Interviewer: The target is a pyridoxamine 5'-phosphate oxidase-related FMN-binding protein from Natrialba.

Target sequence: MTQRKRPETQPLGDGNATAWTDARGRLAAADYYWLATVHSDGRPHVRPLLAVWVADAMYFCSGAATRKSGYLTAVPSCSLATETDTFHFVVEGEATKRSDETALQDVAGAYATKYEWEVEVRDGAFYAAGAPTAGEPPYEVYEVTPETVFGFGLDASVSSTRWQFE

Starting minibinder: GFQEKHSKMAKRLQEKFKKAKTAEEKRKVVNELVRIYKEMMSDKDPSYKDKIAARVKYMDVLLDMLDDIEEIEEREREKRR

Modelled complex:
């Protein structure tokens, strides 16, 4: 993998670009996100979900039997979009399933902190009696390492910014 | 808690949806879930975090149900050709 952890930052208009470390914090703080995946017939498929930022990637979970889990298995390309009071974001990348216990425990901790959602990490997935998703357990954990992020700052003095991780 | 309550309610309607045999019967379950969703969104008492999680849950469930209904109706149209 050749993706950079420190992106190239490009203002997309007049005004000041936002540094990635500031934007990352705002992206991570968003309430929830819309995930776009590729439908089996090539059409877009969009679903709302809760997601967290850990280390250098966004993470979300998905019931193994859901449509989006099947679509991501076939085509990992995806995007996440969100709006906050200060920024609108689009994250583009590929979703990769993670099953190692250390990563899943870190992601579970982030979910507990951000959303007060407690999960059991077991057999490479999340289990919980109630979940903020349509699917049933096991909830598979997906990592989206950004390839490109766009941010649209809502303050008039802030330019729209592109962060390129390739 | 409040999030667990909504998960149980959504699960009950998902089971009712699975038992319904026709697209029309399934749409009645969708309409019931829409009413519950609207009531939940108007409730002033739940914590912000509980409301966010419940919103995502109900929207996700509704969208899956509508996809399921469309698949049933598409299969029925294909049989009639």
């Amino acid at each position: 993998m050749t993706q950079r952890k420190r992106p190239e930052t490009q203002p997309l208009g007049d005004g000041n670009a936002t540094a990635w470390t500031d934007a990352r914090g705002r992206l991570a703080a968003a309430d929830y996100y819309w995930l776009a995946t590729v439908h089996s017939d090539g059409r877009p498929h969009v679903r709302p979900l809760l997601a967290v930022w850990v280390a250098d990637a966004m993470y979300f979970c998905s019931g193994a039997a859901t449509r989006k889990s099947g679509y991501l298995t076939a085509v990992p390309s995806c995007s996440l979009a969100t709006e906050t009071d200060t920024f609108h974001f689009v994250v583009e990348g590929e979703a990769t399933k993670r099953s190692d216990e250390t990563a899943l425990q870190d992601v579970a901790g982030a979910y507990a902190t951000k959303y007060e959602w407690e999960v059991e990490v077991r057999d490479g997935a999340f289990y919980a009696a109630g979940a903020p998703t349509a699917g049933e357990p096991p909830y598979e954990v997906y990592e989206v390492t950004p390839e490109t992020v766009f941010g649209f700052g809502l303050d008039a003095s802030v330019s729209s910014t592109r962060w390129q991780f390739e | 808690g409040f999030q667990e309550k909504h998960s149980k309610m959504a699960k009950r309607l998902q089971e009712k949806f699975k038992k319904a045999k026709t697209a029309e019967e399934k749409r009645k379950v969708v309409n019931e879930l829409v009413r519950i969703y609207k009531e939940m969104m108007s409730d002033k008492d739940p914590s912000y975090k509980d409301k966010i999680a419940a919103r995502v849950k109900y929207m996700d469930v509704l969208l899956d149900m509508l996809d399921d209904i469309e698949e049933i109706e598409e299969r029925e149209r294909e049989k009639r050709r």

Designer: Every structure and effect here is a computational prediction, unconfirmed by experiment.

Interviewer: Would you expect the binder replacement Met59Asn to destabilise the complex?

Designer: Yes, it is likely destabilised. Methionine lies against the target's Tyr32, Trp34 and Pro48, while asparagine only grazes Pro48. A short, polar side chain seems a poor match for those rings.

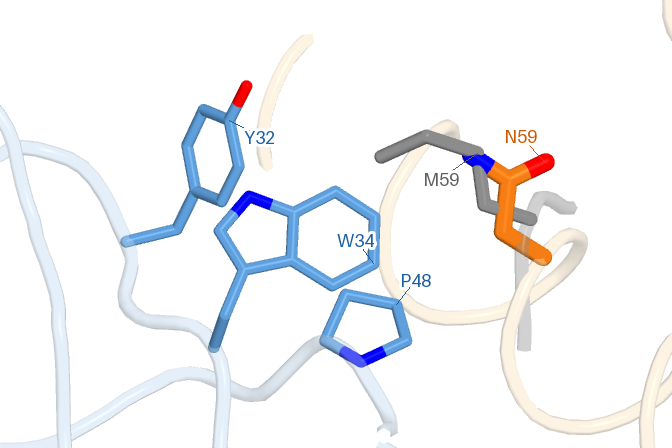
Met59Asn beside target Tyr32, Trp34 and Pro48, with the old side chain gray, the new one orange and target residues blue. Throughout, dashed lines are the polar contacts of just the one model drawn; only those that persist from model to model count as bonds in the text.

Interviewer: After Gln14Glu/Asp64Glu/Glu76Leu, how well does it bind?

Designer: Probably far less well, with no reliable placement on the target. Originally, Gln14 hydrogen-bonds to the backbone of target Ala134, Asp64 pairs with target Arg47, and Glu76 has no lasting contact. No single replacement can be blamed.

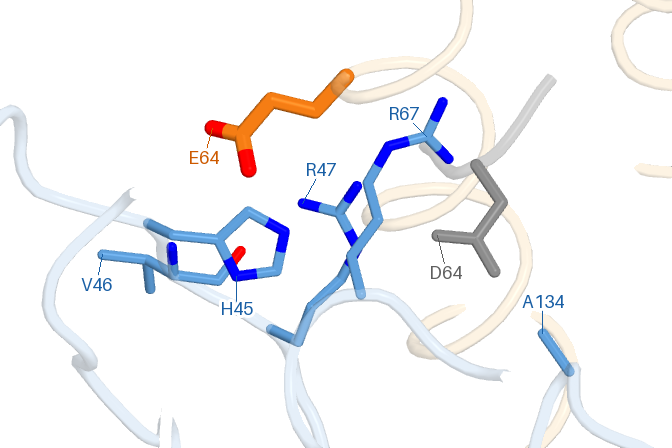
Asp64Glu, laid onto the earlier pose, near target Arg47 and Arg67.

Interviewer: Does Lys49Glu/Met59Gln/Asp60Arg increase binding, decrease it or leave it unchanged?

Designer: A large decrease is predicted, again without a dependable pose. Lys49 forms a salt bridge with target Glu116, and Asp60 with target Arg47. Reversing both charges could turn attraction into repulsion, while glutamine makes position 59 polar.

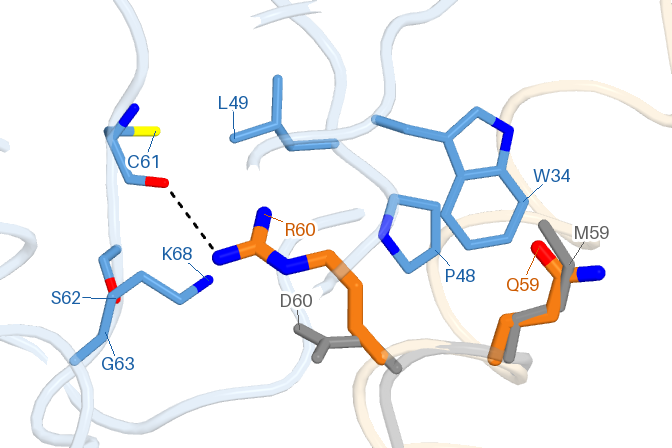
Asp60Arg and Met59Gln near target Trp34, Pro48 and Lys68.

Interviewer: Would you keep the Ala53Lys variant or drop it?

Designer: Keep it; predicted binding improves, making it the incumbent. Alanine, on the binder's third helix, hardly reaches the target's Leu50 and Pro132. Lysine rests against target Tyr115 and Pro132 and hydrogen-bonds to the backbone of Tyr115 and Glu116. Its long stem apparently spans a gap, delivering an amino group to backbone oxygens.

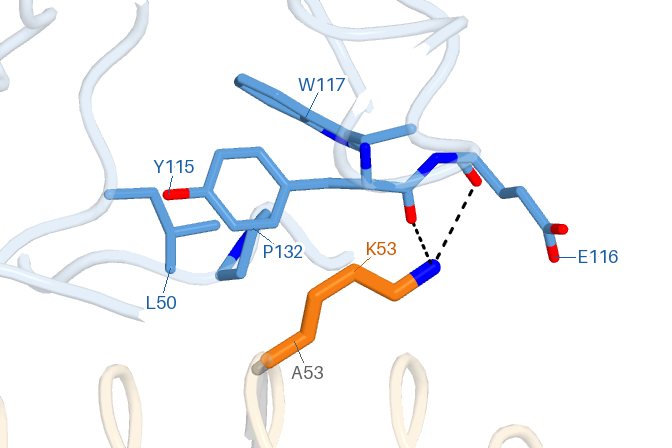
Ala53Lys among target Tyr115, Glu116 and Pro132.

Interviewer: Does binding survive Lys49Ile intact?

Designer: Yes, it is predicted to stay about level, so the incumbent stands. Isoleucine gives up the salt bridge to target Glu116 and a hydrogen bond to target Thr113, but still leans on Tyr115 and Glu116. The charge here looks dispensable.

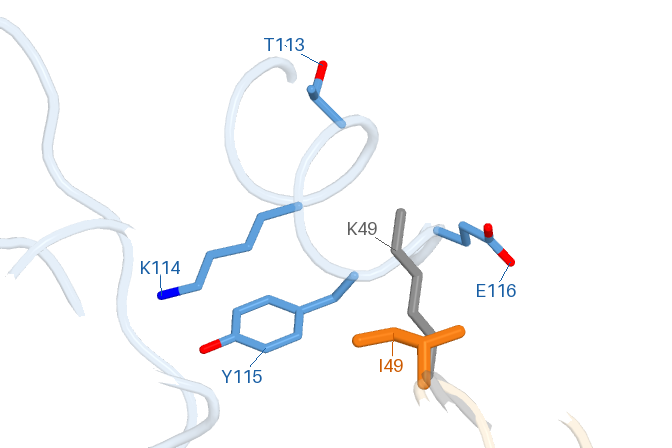
Lys49Ile beside target Thr113, Tyr115 and Glu116.

Interviewer: Would you expect Lys49Ile/Arg55Lys/Asp64Asn to destabilise the complex?

Designer: No, it is likely stabilised, and this becomes the incumbent. Lys55 adds a hydrogen bond to target Tyr32, which arginine only rests against in the previous incumbent. Asn64 holds target Arg47 by a hydrogen bond instead of a salt bridge. Since Lys49Ile alone changes little, the gain presumably involves one or both of the others.

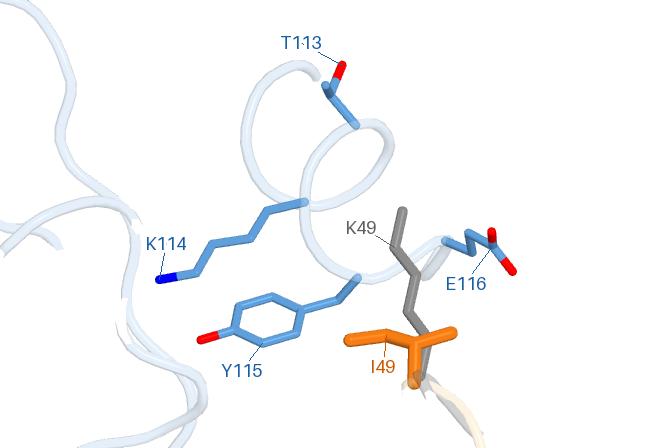
Lys49Ile, within the triple variant, beside target Tyr115 and Glu116.

Interviewer: How well does it bind after Lys38Gln?

Designer: Probably less well. Neither residue at this second-helix position engages the target. The binder's Lys57 and Asp60 lose hydrogen bonds to target Thr133, but the contacts don't reveal why.

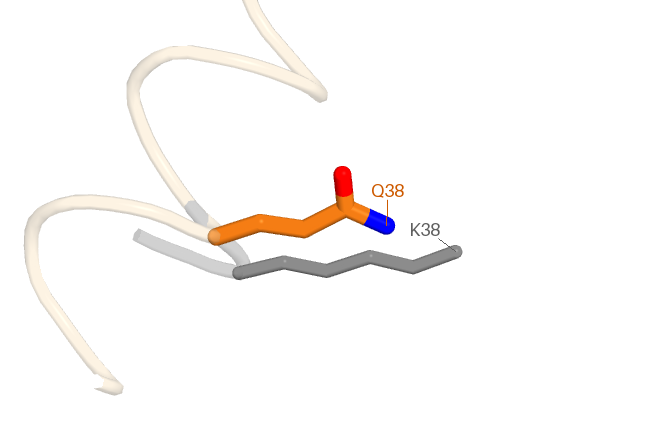
Lys38Gln, with no target residue close enough to draw.

Interviewer: How would you classify the effect of Lys57Ala on binding?

Designer: Essentially unchanged in the prediction, so the incumbent stays. Alanine loses lysine's hydrogen bonds to the backbone of target Ala131 and Thr133, yet still touches Pro132. Those bonds apparently contribute little overall.

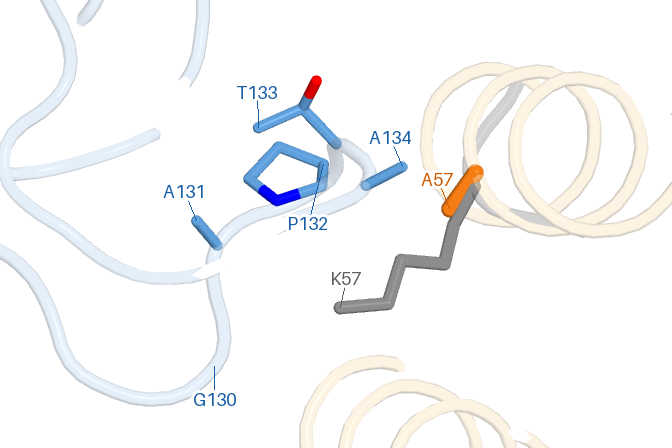
Lys57Ala beside target Ala131, Pro132 and Thr133.

Interviewer: Keep or drop Lys57Asp/Asp60Leu/Glu71Arg?

Designer: Drop it; predicted binding suffers badly. Asp57 finds a backbone hydrogen bond to target Ala134, but Leu60 forfeits the salt bridge to target Arg47 and the hydrogen bonds to Thr133 and Ala134. Arg71 puts a positive charge beside target Arg67, formerly glutamate's partner. Removing acids from this arginine-rich patch plausibly hurts, though the effects can't be separated.

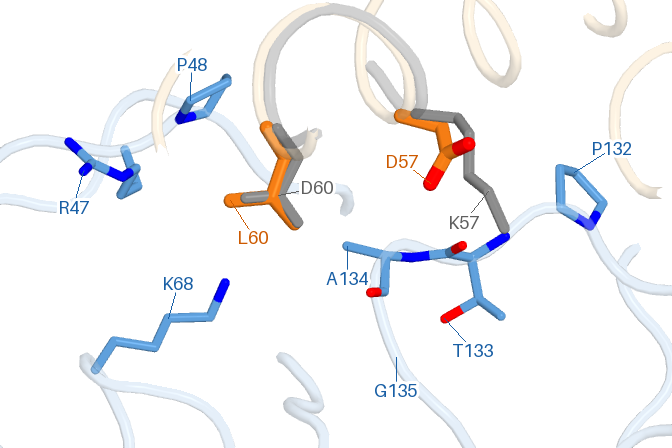
Asp60Leu and Lys57Asp near target Arg47, Thr133 and Ala134.

Interviewer: Does binding come through Ile52Tyr intact?

Designer: No, it is predicted to weaken sharply. Tyrosine keeps isoleucine's contacts with target Asp31 and Tyr32 and also reaches Tyr115, which the binder's Lys53 no longer rests against. The bulkier ring may disturb its neighbour's fit.

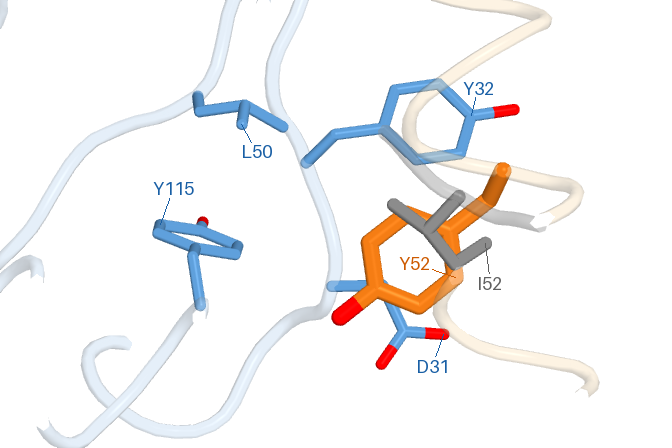
Ile52Tyr among target Asp31, Tyr32 and Tyr115.

Interviewer: Should Leu13Ala destabilise the complex?

Designer: No, stability likely stays the same, and the incumbent remains. Neither side chain at this first-helix position makes lasting contact with the target.

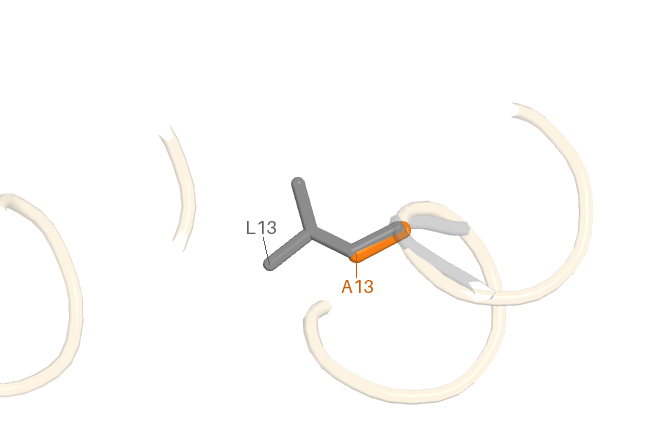
Leu13Ala, with no target residue close enough to draw.

Interviewer: After Lys53His, how well does it bind?

Designer: Probably less well. Histidine keeps the backbone hydrogen bond to target Tyr115 but loses the one to Glu116, and lies against Trp117 instead of Tyr115. A shorter, stiffer, mostly neutral side chain seems unable to match lysine's reach to both backbone groups.

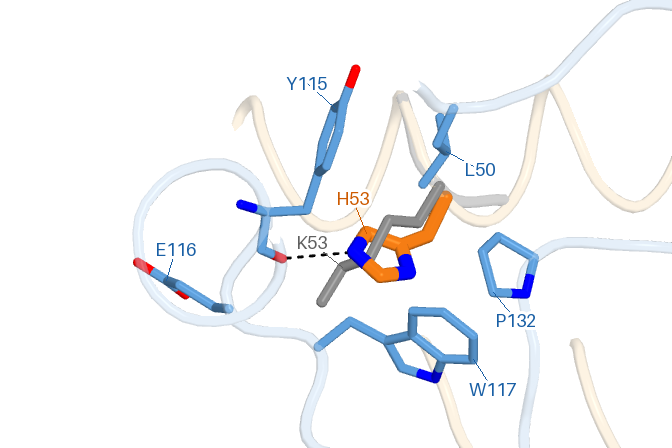
Lys53His near target Tyr115, Glu116 and Trp117.

Interviewer: Is binding increased, decreased or unchanged by Asp60Asn/Val61Ile/Leu63Phe?

Designer: Decreased, by prediction. Asn60 exchanges aspartate's links to target Arg47, Thr133 and Ala134 for a backbone hydrogen bond to Pro48. Ile61 still touches target Ala134, and Phe63 adds contact with target Trp34 and Pro48, but the binder's Asn64 releases Arg47. The weakened hold on that arginine is a plausible cause.

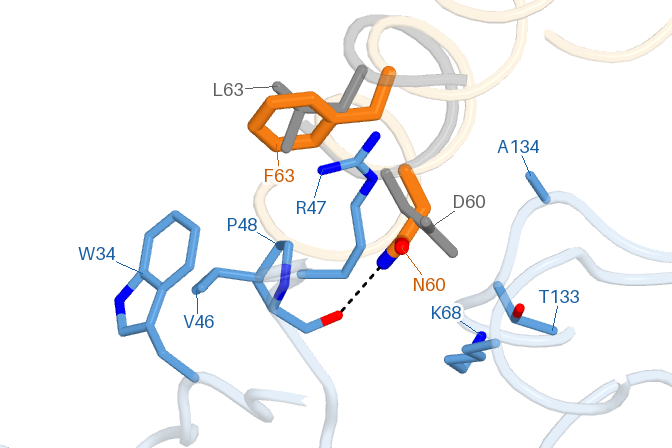
Asp60Asn and Leu63Phe near target Trp34, Arg47 and Pro48.

Interviewer: Would you keep His6Lys/Ala23Pro/Ser47Thr?

Designer: Drop it; predicted binding falls steeply. These positions, in the binder's first helix, second helix and a loop, have no persistent target contact before or after. Binder Lys53 slips off target Tyr115, perhaps through a change in the fold, but the cause is unclear.

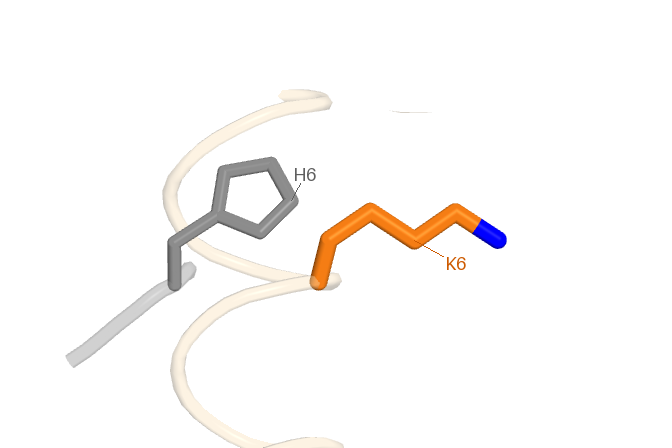
His6Lys, with the old binder laid onto the new pose and no target residue close enough to draw.

Interviewer: Does binding survive Ser7Lys/Met41Leu/Leu66Phe?

Designer: Yes, about intact in the prediction, so the incumbent holds. Ser7 only brushes target Gly130, and none of the new side chains settles against the target. Gains and losses elsewhere appear to balance.

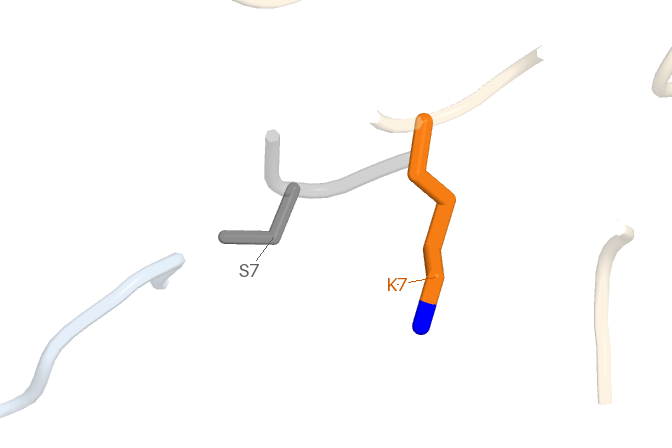
Ser7Lys, with the old binder laid onto the new pose and no target residue close enough to draw.

Interviewer: Would you expect Lys55Phe/Lys57His/Glu71Trp to destabilise the complex?

Designer: Yes, it is likely destabilised. His57 preserves lysine's contacts, but Phe55 cannot hydrogen-bond to target Tyr32, and Trp71 loses the salt bridge to target Arg67. The binder's Met59 also leaves Tyr32 and Trp34, and its Asp60 swaps target Arg47 for Lys68. Any of these could contribute.

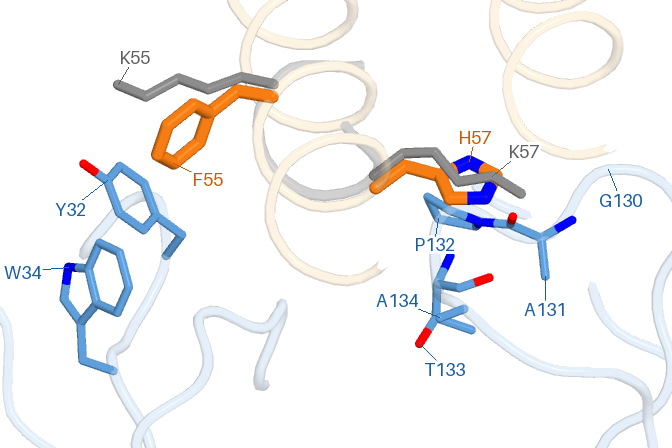
Lys57His and Lys55Phe near target Tyr32, Ala131 and Thr133.

Interviewer: And how well does it bind after Ile52Arg?

Designer: Probably far less well. Arginine gains a salt bridge to target Asp31, a backbone hydrogen bond to Lys114 and contact with Tyr115, but leaves Tyr32. As with tyrosine, extra contacts don't help, suggesting this site prefers a compact nonpolar side chain.

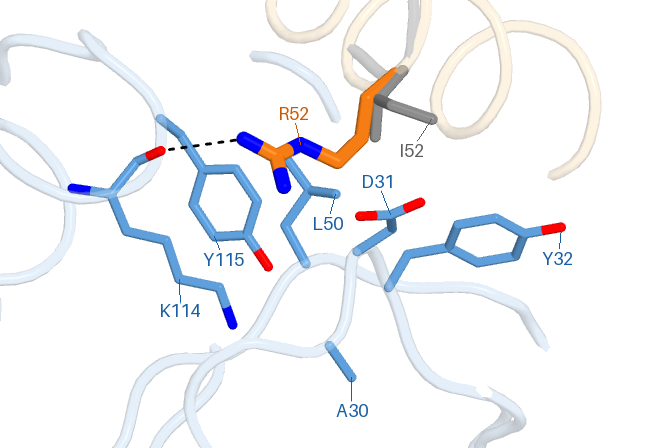
Ile52Arg near target Asp31, Tyr32, Lys114 and Tyr115.

Interviewer: Which design is best overall?

Designer: The one carrying Lys49Ile/Ala53Lys/Arg55Lys/Asp64Asn. It is predicted to bind far better than the start, with a confidently modelled interface.

Final sequence: GFQEKHSKMAKRLQEKFKKAKTAEEKRKVVNELVRIYKEMMSDKDPSYIDKIKAKVKYMDVLLNMLDDIEEIEEREREKRR

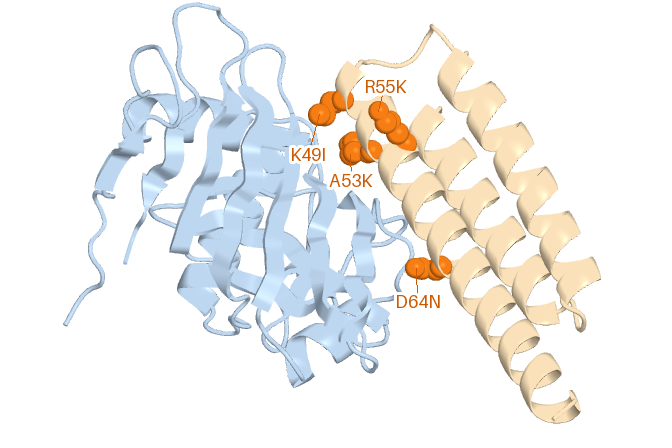
The final complex, with the target pale blue, the binder pale orange and side chains differing from the start as orange spheres.

Interviewer: What does this target want from a binder?

Designer: The predictions favor an interface carried by the binder's third helix, with nonpolar Ile52, Val56 and Met59 covering the target's surface around Tyr32, Trp34 and Pro48. They favor a long, flexible lysine at 53, reaching the backbone of target Tyr115 and Glu116.

Further along, binder Asp60, Asp67, Asp68 and Glu71 complement the target's Arg47 and Arg67, though none is tested alone. Lys55 and Asn64 supply hydrogen bonds and are favored as part of a combination. Position 49 accepts isoleucine, and 57 tolerates alanine.

The predictions argue against large side chains at 52, a short polar one at 59 and histidine at 53, and, less certainly, against removing the acids at 60 and 71. Positions away from the interface aren't automatically safe to change.